The target is a nucleotidyltransferase domain protein from Pyrobaculum.

Target sequence: MECREVVPGVLKLMECLKGRLGNFSALLTGSWARGESRGALSDVDVLIFAKPDPKAELCCWGLPYECDLIFVEPEKTRRLLEAGFIALLEGLWHGIWICRDEAASAVESAWRSFLAEHEVVRKGDYWVIRKRGRQPYNLAPG

Starting nanobody, numbered sequentially along the chain: QVQLVESGGGLVQAGGSLRLSCAASGSISFIFKMGWYRQAPGKQRELVAAITNYGFIIYADSVKGRFTLSRDNAKNTVYLQMNSLKPEDTAVYYCNVRMSRRYWGQGTQVTVSS

Predicted starting complex, target first:
Amino acid sequence: MECREVVPGVLKLMECLKGRLGNFSALLTGSWARGESRGALSDVDVLIFAKPDPKAELCCWGLPYECDLIFVEPEKTRRLLEAGFIALLEGLWHGIWICRDEAASAVESAWRSFLAEHEVVRKGDYWVIRKRGRQPYNLAPG
Amino acid sequence: QVQLVESGGGLVQAGGSLRLSCAASGSISFIFKMGWYRQAPGKQRELVAAITNYGFIIYADSVKGRFTLSRDNAKNTVYLQMNSLKPEDTAVYYCNVRMSRRYWGQGTQVTVSS
Repeated sequence: MECREVVPGVLKLMECLKGRLGNFSALLTGSWARGESRGALSDVDVLIFAKPDPKAELCCWGLPYECDLIFVEPEKTRRLLEAGFIALLEGLWHGIWICRDEAASAVESAWRSFLAEHEVVRKGDYWVIRKRGRQPYNLAPG
Repeated sequence: QVQLVESGGGLVQAGGSLRLSCAASGSISFIFKMGWYRQAPGKQRELVAAITNYGFIIYADSVKGRFTLSRDNAKNTVYLQMNSLKPEDTAVYYCNVRMSRRYWGQGTQVTVSS
């Protein structure tokens, strides 16, 4: 598992998570991924590609920022994208890998496959998505 | 799109109790986290308590044993039972709901007099 400090202090979070999860892939998303987070109560949003751990949020405790952890089992990536899981869509669109294990390549492959089968357009705060031969649909933060 | 309705704040003497509630309505999708933050004048907003859909409840150390968070999934409502209140608990309490975005309530004032 190879990790980078894309946000100050994030490797401390990854080390705590490694103790609970073993190896995993983690994707920085949200305002930090867009380069917009400069304020005191900025949240760090992390997509974790692993089986959910109910106590993983304890790893956010004591960090200099608030953090939110969203779990996606790697093998469910394509299904969740097709179901319109917008947090995953946005993470794969804007996100920056913090840590990579073998799941990251599978997740990226599922993402490329999704993009090959769908026309995806960002319209400000929402997304317009069309699978080939189907009516387009919108995804908005909910 | 999503509305958060907070209630239950007010003025109470030290040692007293209050129960906050927050109901989410509107375009509700999958909720990952619901909880309460608070902000005292001149301080940064801090987490008080939160419940995740991963089956865990998180409390700030300053409120453990005194505050209890619970959720009614059928009503998309989270409750904060605040017991043994101290003047240090005086703050505006904000409901927070995480779906694909974070939603914040308007805040409810809690004032604990000595």

All structures and binding effects here are computed, not measured.

## Trial 1

With F56W and R101S, the complex is predicted to be less stable. In the parent, the best design so far, binder Phe56 in CDR2 rests on target Pro54 and Lys55, while Arg101 in CDR3 pairs with target Glu90. The variant has no reliable pose, so neither the larger ring nor the missing charge can be singled out.

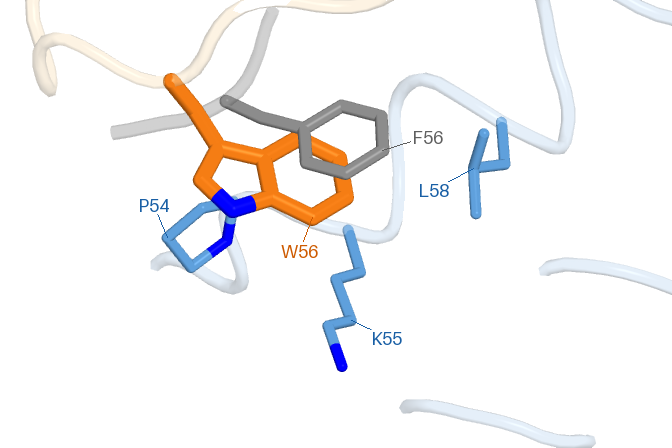
F56W near target Pro54, Lys55 and Leu58, with the old side chain gray, the new one orange and target residues blue. Only one of the repeated predictions is pictured each time, with dashes for its possible hydrogen bonds; a bond that most other predictions lack is treated as absent in the text.

## Trial 2

S29H, K33Y and F56E are likely detrimental to binding. Binder Ser29 only grazes the target, but Lys33 in CDR1 forms a salt bridge with target Asp68. Losing that charge and making position 56 acidic could both hurt, though the variant's placement is uncertain.

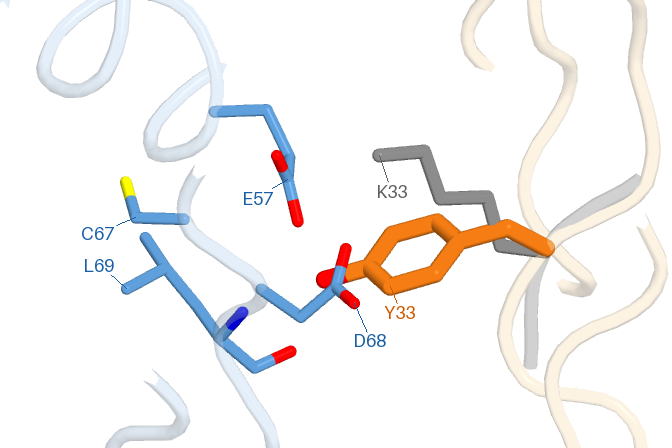
K33Y laid onto the parent's pose, near target Cys67 and Asp68.

## Trial 3

For F32E, Y54A and F56I, the computed outcome is strongly negative. Binder Phe32 lies against target Ile70 and Phe85, and Tyr54 meets target Pro52 and hydrogen-bonds to the Phe71 backbone. No dependable pose emerges, plausibly because so much aromatic surface disappears at once.

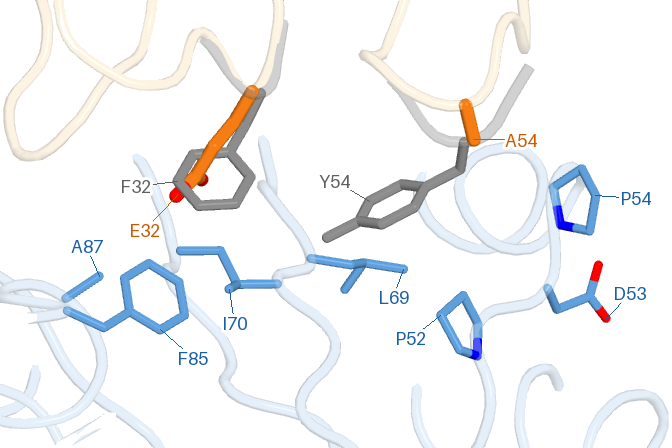
Y54A and F32E laid onto the parent's pose, near target Pro52, Ile70 and Phe85.

## Trial 4

R98K and Y103F, both in CDR3, are predicted to stabilize the complex. Binder Lys98 keeps arginine's salt bridges to target Asp45 and Asp68, and leans on Asp68 instead of Asp45. Phe103 stays against target Gly142 without tyrosine's hydrogen bonds. Binder Ser100 gains contacts with target Ala87 and Glu90, suggesting that the loop resettles. Both edits carry forward.

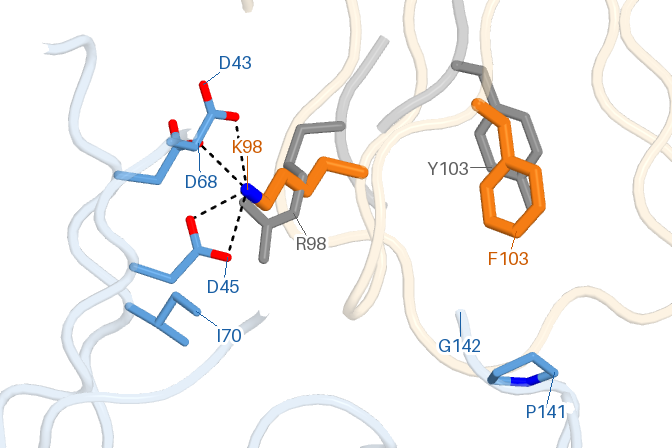
R98K and Y103F near target Asp45, Asp68 and Gly142.

## Trial 5

S100E is likely neutral for binding. Binder Ser100 hydrogen-bonds to target Glu90, whereas glutamate forms a salt bridge with target Arg34 but sits near Glu90's like charge. Attraction and repulsion may cancel. The parent stays.

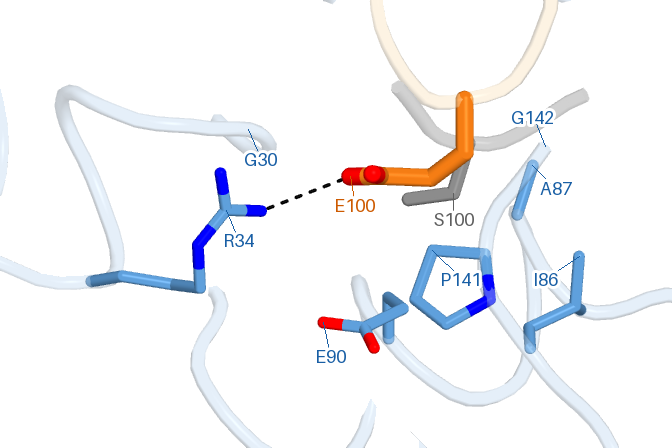
S100E near target Arg34 and Glu90.

## Trial 6

The computed outcome of M99K is positive. Binder Met99 touches target Gly142, and lysine adds contact with Ile86. It forms no salt bridge, so the benefit may come from its hydrocarbon stem or from new contacts elsewhere, such as binder Phe30 with target Ala83. The edit is kept.

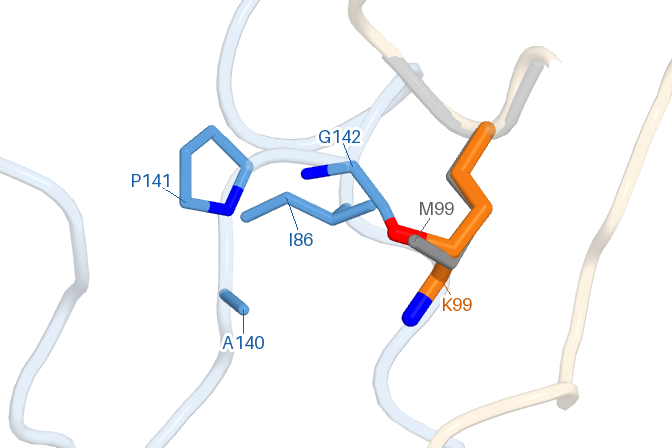
M99K near target Ile86 and Gly142.

## Trial 7

With F30W, F56I and S100I, the predicted complex is much less stable. In CDR1, binder Trp30 reaches target Leu80 but gives up Gly84. Ile56 loses the ring's contacts with target Glu57 and Leu58, and Ile100 loses target Ile86 and the hydrogen bonds to Glu90 and Pro141. The side chains remain or become hydrophobic, so shape may be the problem.

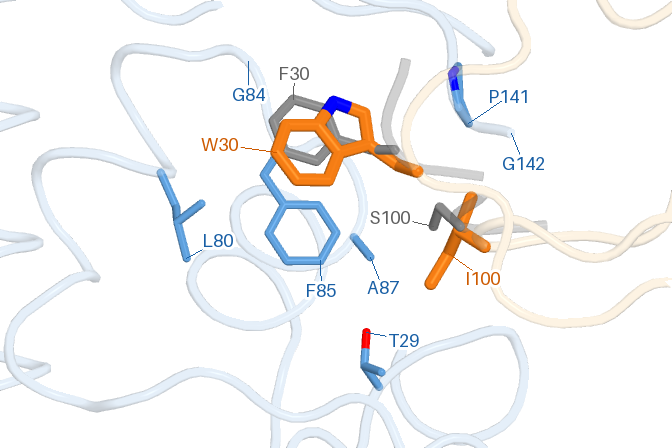
S100I and F30W near target Leu80, Phe85, Ala87 and Pro141.

## Trial 8

R101L is likely to weaken binding. Binder Arg101 pairs with target Glu90 and makes a backbone hydrogen bond to Pro141. Leucine loses both, only brushing the target. Arginine's contacts apparently outweigh its closeness to the positive target residues Arg34 and Arg122.

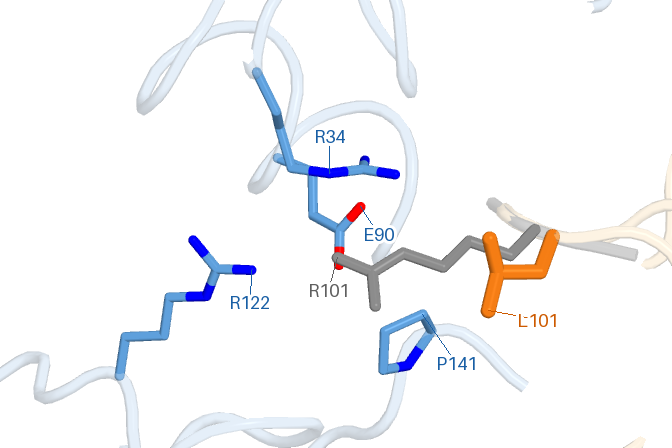
R101L near target Arg34, Glu90, Arg122 and Pro141.

## Trial 9

S27V, F56L and S100K give a strongly negative computed outcome, with no trustworthy pose. Binder Ser27 hardly meets the target, so the likelier causes are losing the Phe56 ring and putting a long, charged chain against target Ile86 and Ala87.

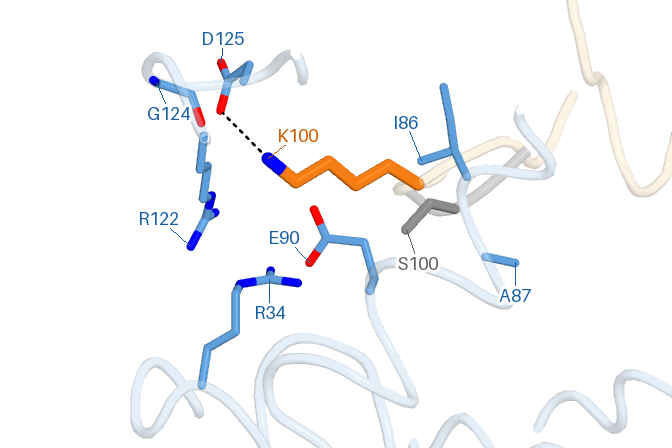
S100K near target Arg34, Ile86, Ala87 and Glu90.

## Trial 10

F30D and R102I are expected to destabilize the complex greatly. Binder Phe30 covers target Ala83, Gly84 and Phe85, a nonpolar patch ill suited to aspartate. Arg102 in CDR3 forms salt bridges with target Asp43 and Asp68, which isoleucine cannot do. The variant cannot be placed reliably, and either edit could be responsible.

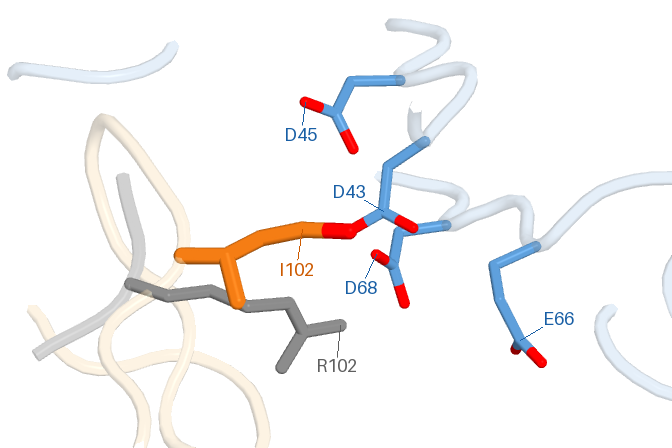
R102I near target Asp43, Asp45, Glu66 and Asp68.

## Trial 11

N53Q, S100A and F103Q are likely beneficial for binding. Binder position 53 in CDR2 has no lasting target contact before or after. Ala100 loses the hydrogen bond to target Glu90 but still fits against Ile86, Ala87 and Pro141, while Gln103 largely lets go of target Gly142. These contacts do not explain the gain. All three edits carry forward.

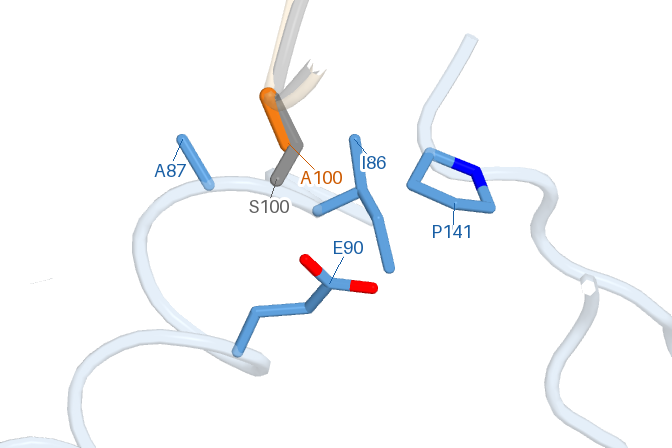
S100A near target Ile86, Ala87, Glu90 and Pro141.

## Trial 12

For F32N, K99R and A100L, the computed outcome is negative. Binder Asn32 keeps only Ile70 of the target's Asp68 to Ile70 strand. Arg99 trades target Ile86 for hydrogen bonds to the Ala140 and Gly142 backbones. Leu100 reaches target Glu90 but loses Ile86 and the backbone bond to Pro141. The new contacts apparently fail to replace the old.

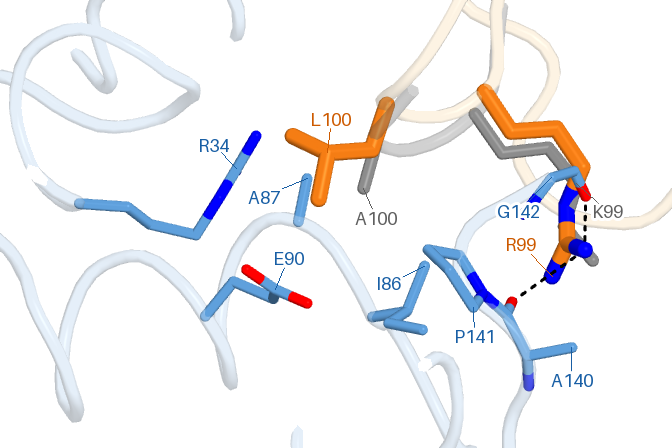
A100L and K99R near target Ile86, Ala140 and Pro141.

## Trial 13

R101L, made in the updated parent, is predicted to make the complex less stable. This time binder Leu101 keeps the packing and backbone bond with target Pro141. That points to the missing Glu90 salt bridge as the likely cost in both trials of this edit.

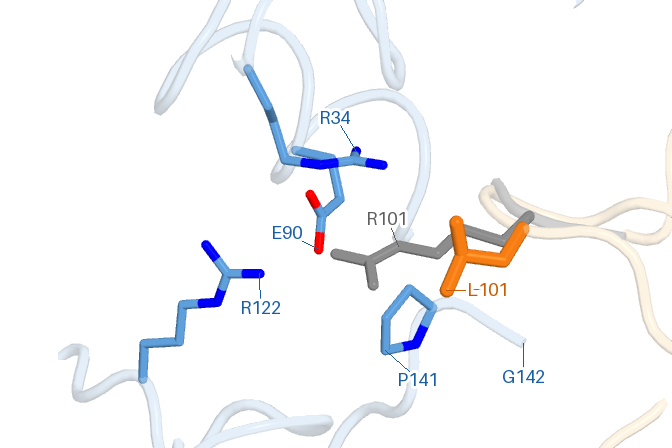
R101L near target Glu90 and Pro141.

## Trial 14

K98R, A100G and Q103Y are likely unfavorable for binding. Binder Arg98 pairs with target Glu66 in place of Asp45, while Arg102 loses its own bridge to Glu66. Gly100 only skims target Ile86 and Ala87, and Tyr103 finds no stable partner. Altered charge pairing or the missing alanine methyl could account for the decline.

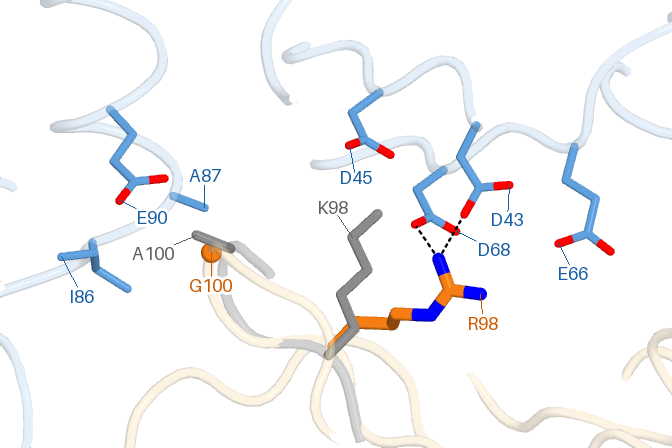
K98R and A100G near target Asp45, Glu66, Ile86 and Ala87.

## Trial 15

The computed outcome of F32Y, K33T and A100Y is strongly negative, and the pose is unresolved. Binder Thr33 cannot form a salt bridge with target Asp68. The added hydroxyl at 32 and the large ring at 100 may also crowd the interface.

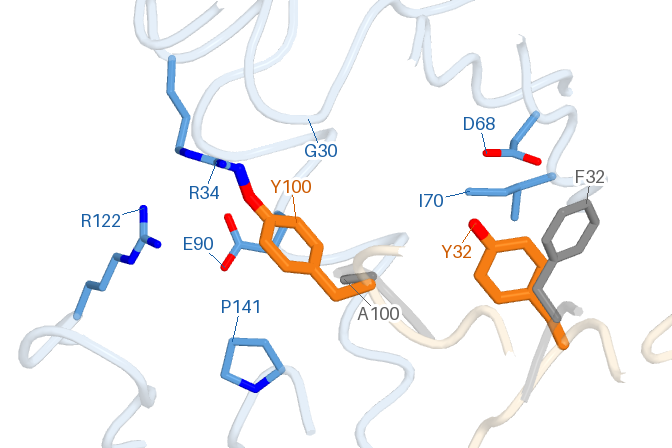
A100Y and F32Y near target Asp68, Ile70, Glu90 and Pro141.

## Trial 16

With Y54F, K98L and R101N, the complex is expected to be far less stable. The binder loses the hydroxyl that probably bonds to target Phe71, along with the charges facing target Asp43, Asp45, Asp68 and Glu90. No convincing pose remains to separate these effects.

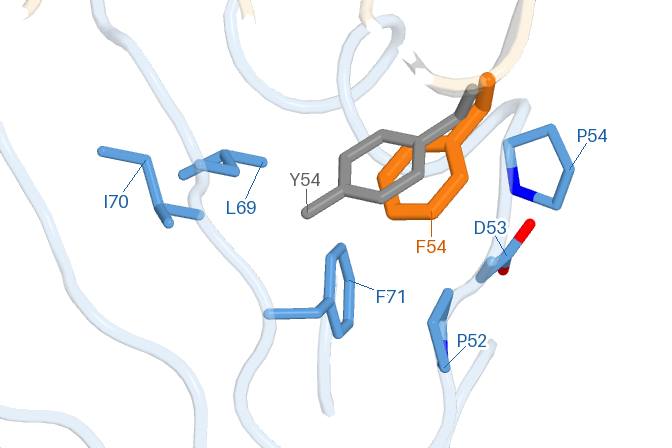
Y54F laid onto the parent's pose, near target Pro52, Pro54 and Phe71.

## What the target wants

The best design comes from trial 11 and differs from the start by N53Q, R98K, M99K, S100A and Y103Q. It is predicted to bind far better, with a confidently modelled interface.

Final sequence: QVQLVESGGGLVQAGGSLRLSCAASGSISFIFKMGWYRQAPGKQRELVAAITQYGFIIYADSVKGRFTLSRDNAKNTVYLQMNSLKPEDTAVYYCNVKKARRQWGQGTQVTVSS

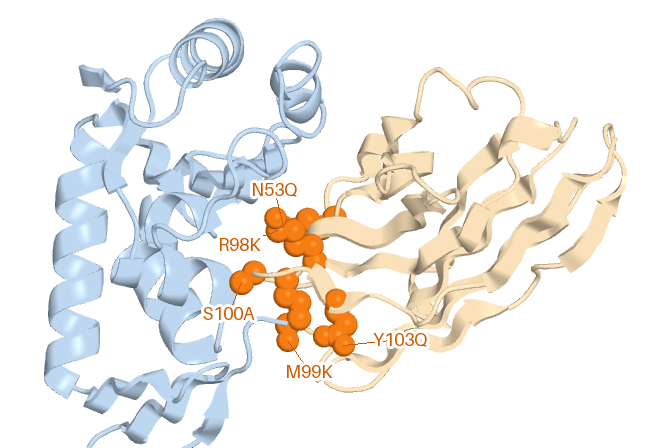
The final complex, with the target pale blue, the binder pale orange and the changed side chains as orange spheres.

The predictions favor positive binder residues at Lys33, Lys98 and Arg102, facing the acidic patch of target Asp43, Asp45, Glu66 and Asp68. Single edits also support Arg101 opposite target Glu90 and Lys99 against target Ile86.

They favor keeping the binder's aromatic residues: Phe30 on target Ala83 to Phe85, Phe32 on Asp68 to Ile70, Tyr54 on Pro52 and Phe71, and Phe56 on Pro54 to Leu58. This evidence comes entirely from combined edits.

Binder position 100 appears to suit alanine or serine against target Ile86, Ala87 and Pro141, with glutamate tolerated. The predictions argue against bulky hydrophobic residues there, against replacing those aromatic residues, and against removing the charges that pair with the target's acids.